An isoleucine at the end of a helix offers a binder two things at once: a nonpolar side chain to pack against and a backbone open to hydrogen bonds. It belongs to the target, an MPN domain-containing protein from Lachnospiraceae. All structures and outcomes here are computed predictions, not assay results.

Target sequence: MRITTYKTELNQDNLNVLVKEKSCNCTGVETLNTPSLIAEMFNVVFRLNKQTEEYLYMIALDNKGKPLGVFEISHGMVNMTICNPREIFIKALLCGASGIVIAHNHPSGDTTPSKEDIESYNRLKEAGKLIGINVLDSVIVGNSYYSFHENGI

Starting minibinder, 69 residues: SGRDRRRIERALRDVKYLLRQVNAAGDGSLAAQRENFQFRVRKYERILREDDADEIRALGEALRFGFGL

A model of the two together, with the target as the first chain:
């Protein structure tokens, strides 16, 4: 399937706009509606399982679960408590997403979520439900993957 | 609170603006975005109209957290 990456920039009036960054085909991945295919896409397109730093991504989805785009939210952050939910929700708003999936890697290879990963996800998920932008899953990538949704979180 | 109500009113104004832009573009490929904006307009208008203090506070706090309003 075609994978398009976006970022946000300020225009001449200091308003946020979406800018297409790049696009490529990910052969062998036909949907982003299952955690294993999401993890495969991130490993093939972004080499997420091979990064030495922590990267946080967002997949924006429409109301039919079709991907609208992929956003790099942050990288090089050691402490996930600094993660700014506004960076996620502003991007989701601008592309009109009905749902999102977040993903990050553990460079150690261990995909066990930290307490902070779980608390952060639950706060984001609760706020999204009220706002009207559903947080559908969080996927951790390492030697394998861990889906919060698959594990009842 | 009055602050939470004003947050919702501001968010509603912003979503209505985005909905007008999508409608004016006349682009059928934006149907899913239009549906999300319409859903949020209906939801926020319902919450304001019903004037339930708990719903207003909950949505206001979510908008502050998610958008910094």
């Amino acid at each position: 399937m075609r994978i398009t990456t976006y970022k946000t920039e300020l225009n001449q009036d200091n308003l946020n706009v979406l800018v297409k960054e790049k696009s490529c085909n990910c052969t062998g991945v036909e949907t982003l509606n299952t955690p294993s295919l999401i993890a495969e896409m991130f490993n093939v397109v972004f080499r997420l399982n091979k990064q030495t730093e922590e990267y946080l991504y967002m997949i924006a989805l429409d109301n039919k679960g079709k991907p609208l785009g992929v956003f790099e939210i942050s990288h090089g952050m050691v402490n996930m408590t600094i993660c700014n939910p506004r960076e996620i929700f502003i991007k989701a708003l601008l592309c009109g997403a009905s749902g999102i999936v977040i993903a990050h890697n553990h460079p150690s290879g261990d995909t066990t979520p930290s307490k902070e990963d779980i608390e952060s996800y639950n706060r984001l998920k609760e706020a999204g439900k009220l706002i009207g932008i559903n947080v559908l899953d969080s996927v951790i990538v390492g030697n394998s993957y861990y889906s919060f949704h698959e594990n009842g979180i | 609170s009055g602050r939470d109500r004003r947050r919702i009113e501001r968010a509603l104004r912003d979503v209505k603006y985005l909905l007008r832009q999508v409608n004016a573009a006349g682009d059928g490929s934006l149907a899913a975005q239009r549906e999300n904006f319409q859903f949020r307009v209906r939801k926020y208008e319902r919450i304001l109209r019903e004037d339930d203090a708990d719903e207003i506070r909950a949505l206001g706090e979510a908008l502050r957290f998610g958008f910094g309003l």

That isoleucine is target I131. Binder helix 2 hydrogen-bonds to the backbone around it, helix 3 covers the adjoining nonpolar surface, and helix 1 touches target L93. Each design makes replacements in the reference, the best binder so far. Residues belong to the binder unless assigned to the target.

Carrying A32->E + R40->Y + A62->V + G66->L, the design probably binds far more weakly than the reference. No reliable complex emerges. Glutamate near target D62 may be repelled, and larger residues at 62 and 66 may crowd helix 3 against the target, but their effects cannot be separated.

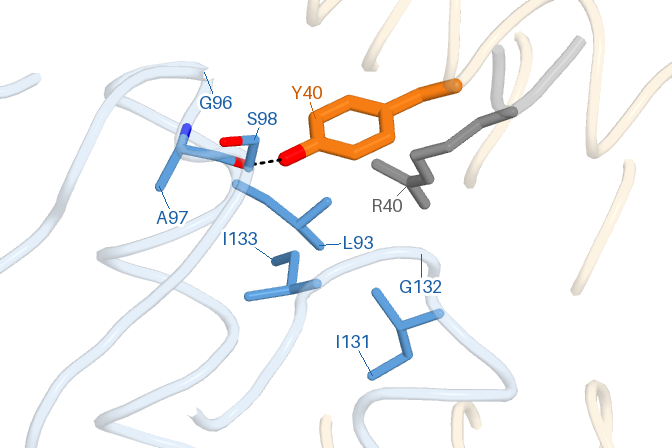
R40->Y, with the old side chain gray, the new one orange, and target residues, including I131 and G132, blue. In every panel, a dashed line is a polar contact in that particular model; only those that persist from model to model count as bonds in the text.

R40->N probably makes a better binder. Arginine in helix 2 bonds to the backbone of target I131, whereas asparagine only grazes target I131 and G132. Nearby, Q33 gains packing on target L68, and N36 gains target S98 while losing its bond to target G132. The shorter side chain may let the helix settle differently. This design becomes the reference.

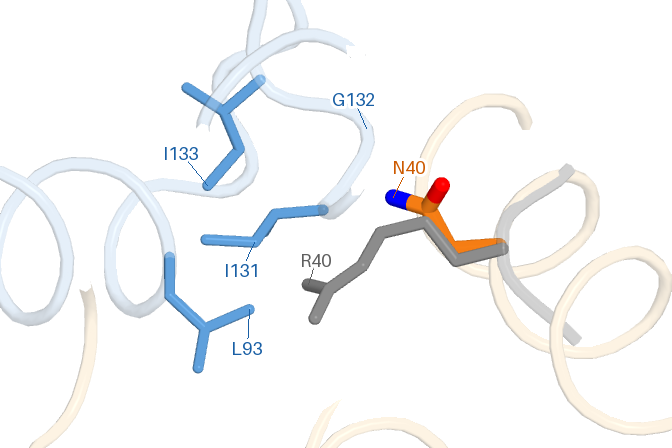
R40->N beside target L93, I131, G132 and I133.

The predicted outcome of L59->N + L63->I + F67->L + G68->S is a large loss of binding. In the reference, L59 rests on target L130, and F67 on target F89, I90, L93 and I131. The new design cannot be placed with confidence. A polar residue on the nonpolar face of helix 3 is one plausible cause.

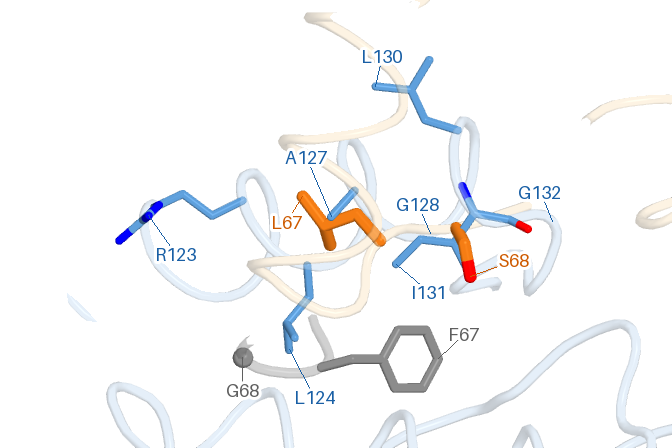
F67->L + G68->S overlaid on the reference pose, with target R123, L124, A127 and I131.

Should Q33->N be adopted, the target is expected to be held far more weakly. Glutamine reaches from helix 2 to target L68 and G96, while asparagine yields no dependable arrangement. Both carry an amide, so the extra methylene of glutamine may supply necessary reach.

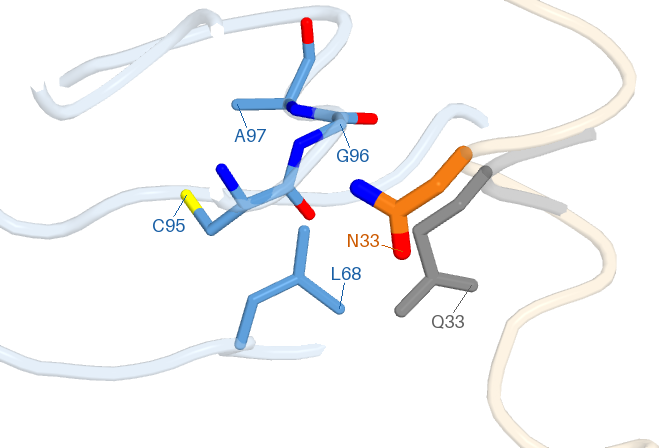
Q33->N overlaid on the reference pose, near target L68 and G96.

With F37->L, the binder is expected to bind much less tightly. The ring in helix 2 lies against target G96, and without it the binding mode is uncertain. Glycine leaves its backbone exposed, which may suit a flat ring better than branched leucine.

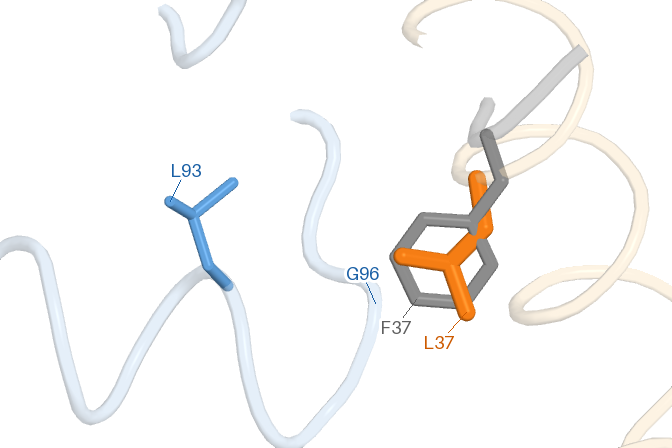
F37->L beside target L93 and G96.

Carrying A32->V + F37->L + N40->L + Y44->F, the design is probably a much weaker binder. It docks differently, with L37 on target I131 and L40 on target L130. Position 32 leaves target D62, and position 44 loses both its packing and its hydrogen bond to target I131. A greasier helix 2 may lack the polar groups that fix its orientation.

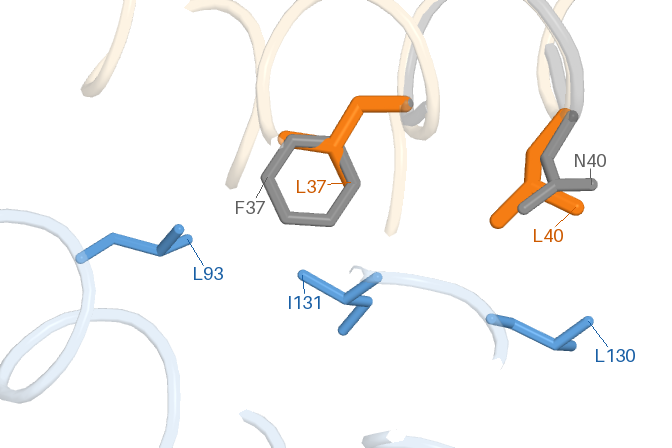
F37->L + N40->L with target L93, L130 and I131, the reference binder overlaid on the new pose.

F65->V probably makes a far worse binder. Phenylalanine in helix 3 spans target P85, R123, L124 and A127, bridging two target helices. Valine gives no trustworthy complex, perhaps because it is too short for that span and less suited to a helix.

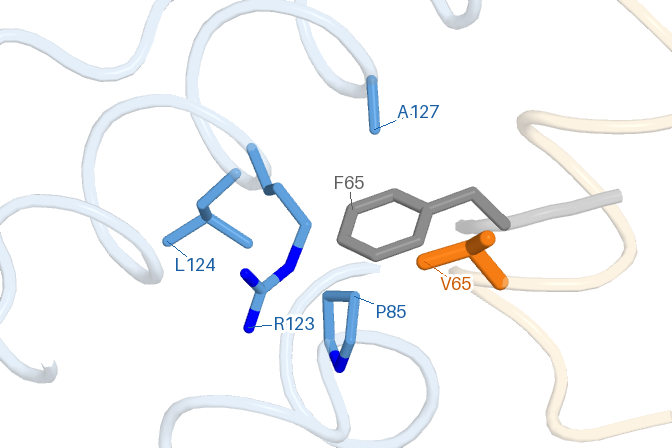
F65->V among target P85, R123, L124 and A127.

The computed outcome of L18->M + A32->P + F37->L + K43->R is a large loss of binding. Position 18 shifts from target L93 to L94, and helix 1 gains contacts with target N11, L15 and L93. P32 and L37 retain their partners, but position 43 keeps its backbone bond to target L130 without that to K129. E35 also lets go of target N63, and L59 of target L130. Proline may strain helix 2, and F37->L is already unfavorable alone.

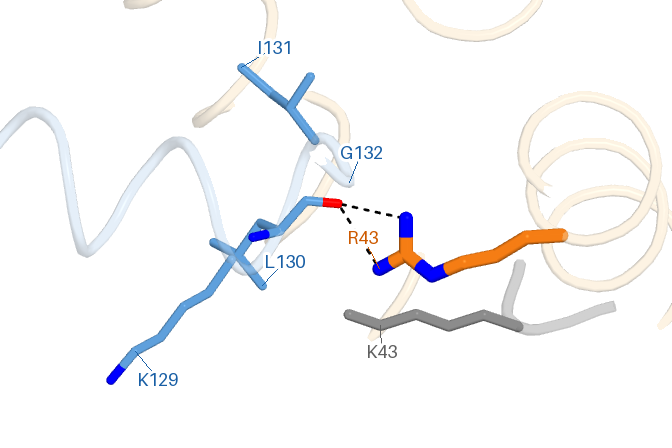
K43->R beside target K129 through G132.

Should R64->K be adopted, the modelled hold on the target is far weaker. Arginine in helix 3 merely brushes target R86, and lysine preserves its charge, yet no convincing complex forms. The contacts do not explain this result.

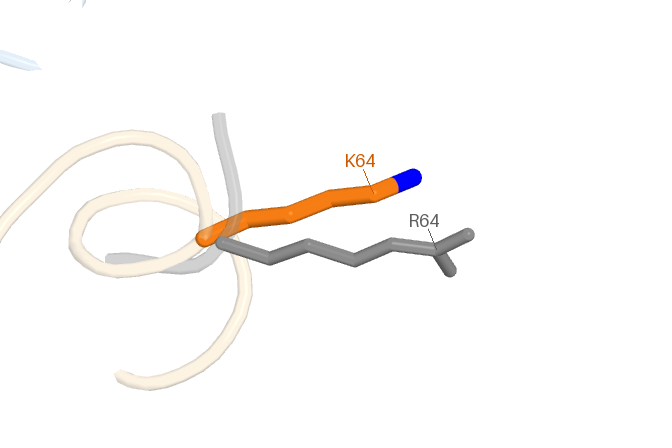
R64->K overlaid on the reference pose, with no target residue near enough to draw.

With F65->L, binding is expected to be much weaker. The ring's contacts around target P85 and L124 give way to an uncertain placement. Leucine is larger than valine and favors helices, so the two losses together suggest a need for aromatic size or shape.

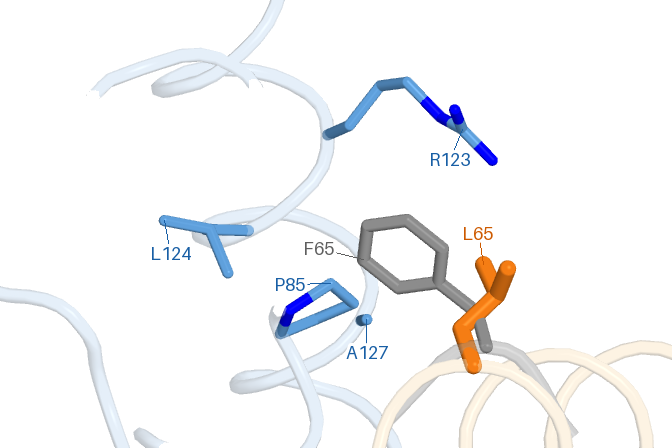
F65->L overlaid on the reference pose, among target P85, R123, L124 and A127.

Carrying F37->D, the binder is probably far weaker than the reference, and its position is unresolved. Like leucine, aspartate removes the ring from target G96. It also brings a charge that would probably be costly to bury near target L93.

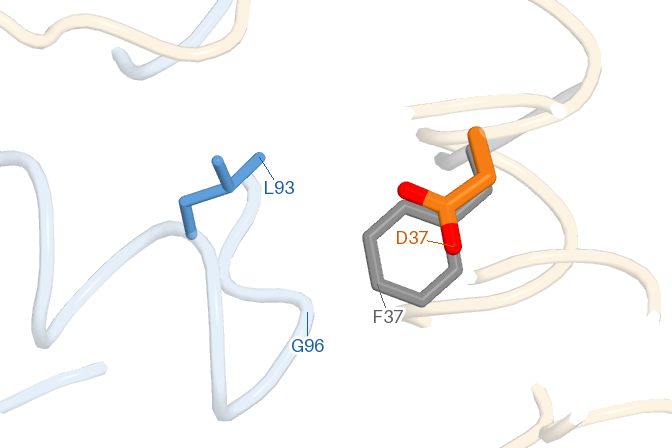
F37->D overlaid on the reference pose, near target L93 and G96.

K43->L probably gives a much worse binder. Lysine in helix 2 bonds to the backbone of target K129 and L130, near a helix end where free carbonyls typically welcome a positive donor. The leucine side chain cannot make such bonds, which may explain why no reliable complex appears.

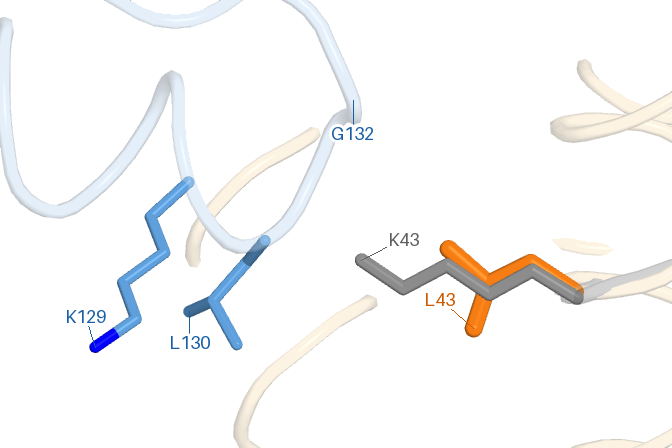
K43->L overlaid on the reference pose, near target K129, L130 and G132.

The predicted outcome of F67->L is a gain in binding. At the end of helix 3, leucine keeps the packing on target F89, I90 and L93 but gives up target I131. It may fit this surface more comfortably, although the contacts alone do not show why. The earlier loss involving F67->L therefore probably reflects its companions or their combination. The reference now carries N40 and L67.

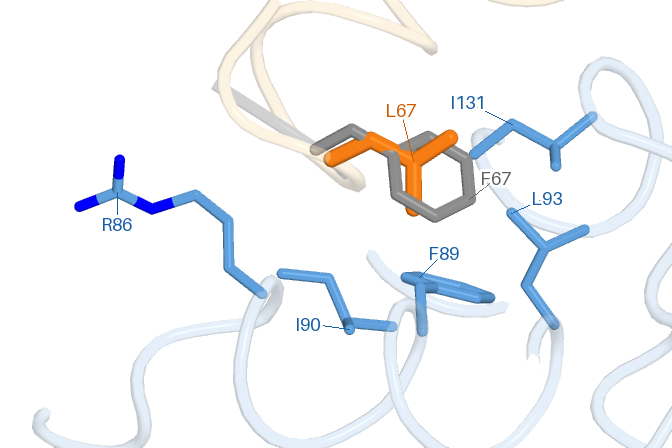
F67->L among target F89, I90, L93 and I131.

Should V15->A be adopted, the target is predicted to be held much more weakly. Valine in helix 1 makes only glancing contact with target L93, yet alanine leaves the docking in doubt. Valine may support the binder's own helical bundle, a role that interface contacts would not reveal.

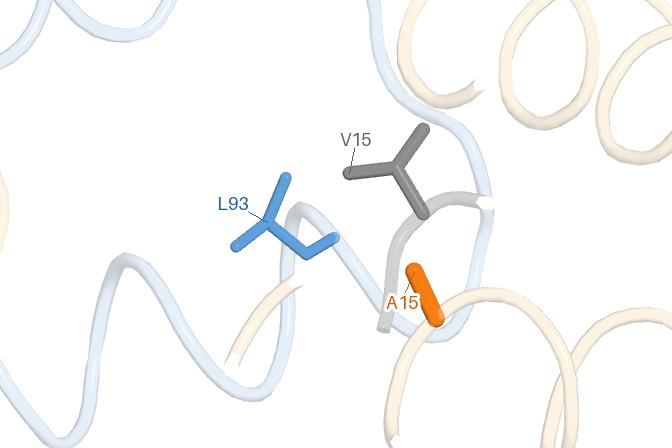
V15->A near target L93.

With D4->N + N36->Q + F37->Y + G66->A, the binder is expected to bind more tightly. Tyrosine keeps a ring on target G96, packs against target L93, and adds backbone hydrogen bonds to target L93, L94 and G96. Where N36 bonds to the backbone of target A97, the longer Q36 lies along target G96, A97 and S98 and bonds to that of G132. A66 rests on target F89, which glycine only skims, while position 4 makes no lasting contact in either form.

Elsewhere, F39 meets target G132, L59 moves from target L130 to I131, L63 joins it there, and Q33 leaves target L68. This comparison cannot credit any one replacement, and all four enter the reference.

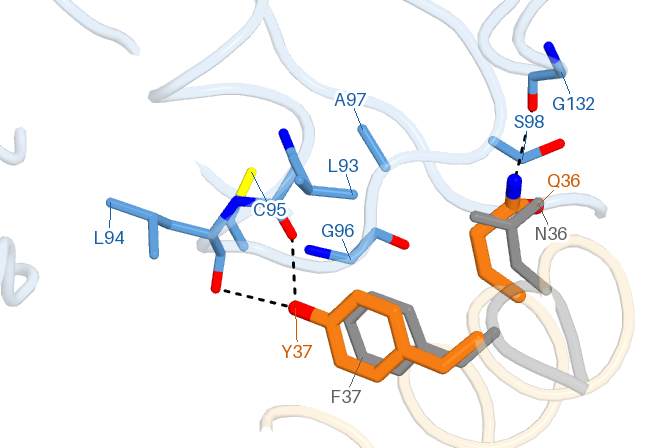
N36->Q + F37->Y beside target L93 through S98 and G132.

Carrying Y37->F, the design is probably a far weaker binder than the reference. The ring still touches target L93, but its backbone hydrogen bonds and its packing on target G96 disappear. A new contact between L18 and target L94 does not compensate. Since only the hydroxyl is removed, that group appears important in this background, and Y37 stays.

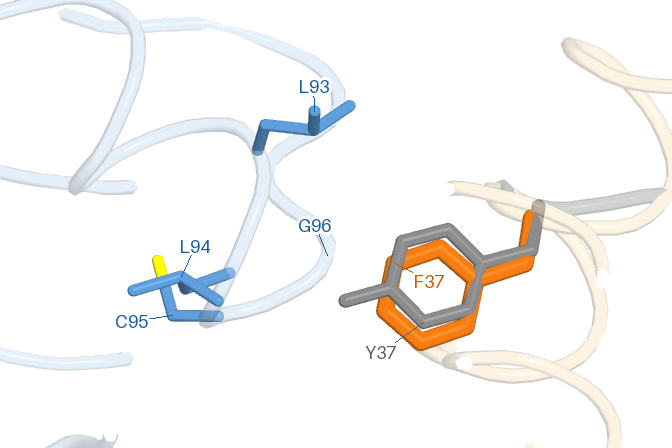
Y37->F beside target L93 through G96.

The best design overall carries D4->N + N36->Q + F37->Y + R40->N + G66->A + F67->L. It is predicted to bind far better than the starting minibinder, and its interface is modelled with confidence.

Final sequence: SGRNRRRIERALRDVKYLLRQVNAAGDGSLAAQREQYQFNVRKYERILREDDADEIRALGEALRFALGL

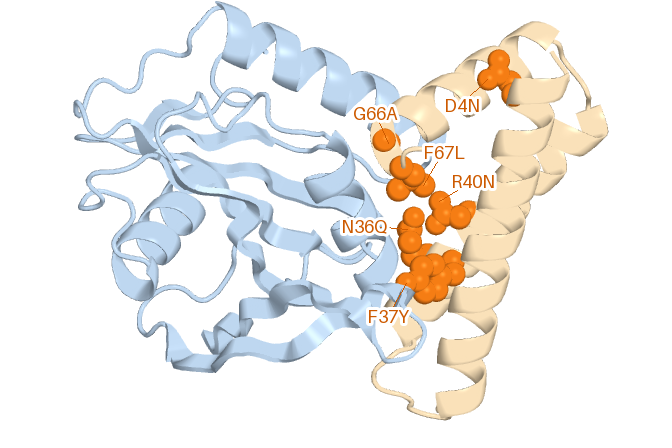
The final complex, with the target pale blue, the binder pale orange, and side chains that differ from the start as orange spheres.

The predictions favor a binder that combines hydrogen bonds to the target's backbone with closely fitted nonpolar packing. On helix 2, they favor tyrosine at 37 for target L93, L94 and G96, lysine at 43 for target K129 and L130, glutamine at 33, and asparagine over arginine at 40. Q36 and Y44 add bonds to target G132 and I131, though neither is tested alone. On helix 3, they favor phenylalanine at 65 and leucine at 67, with nonpolar residues at 58, 59, 62, 63 and 66 covering target F89, A127, L130 and I131. They disfavor losing the ring at 37 or 65, removing the donor at 37 or 43, and shortening Q33. V15 and R64 are also best retained, since even conservative replacements at these marginal contacts bring large predicted losses.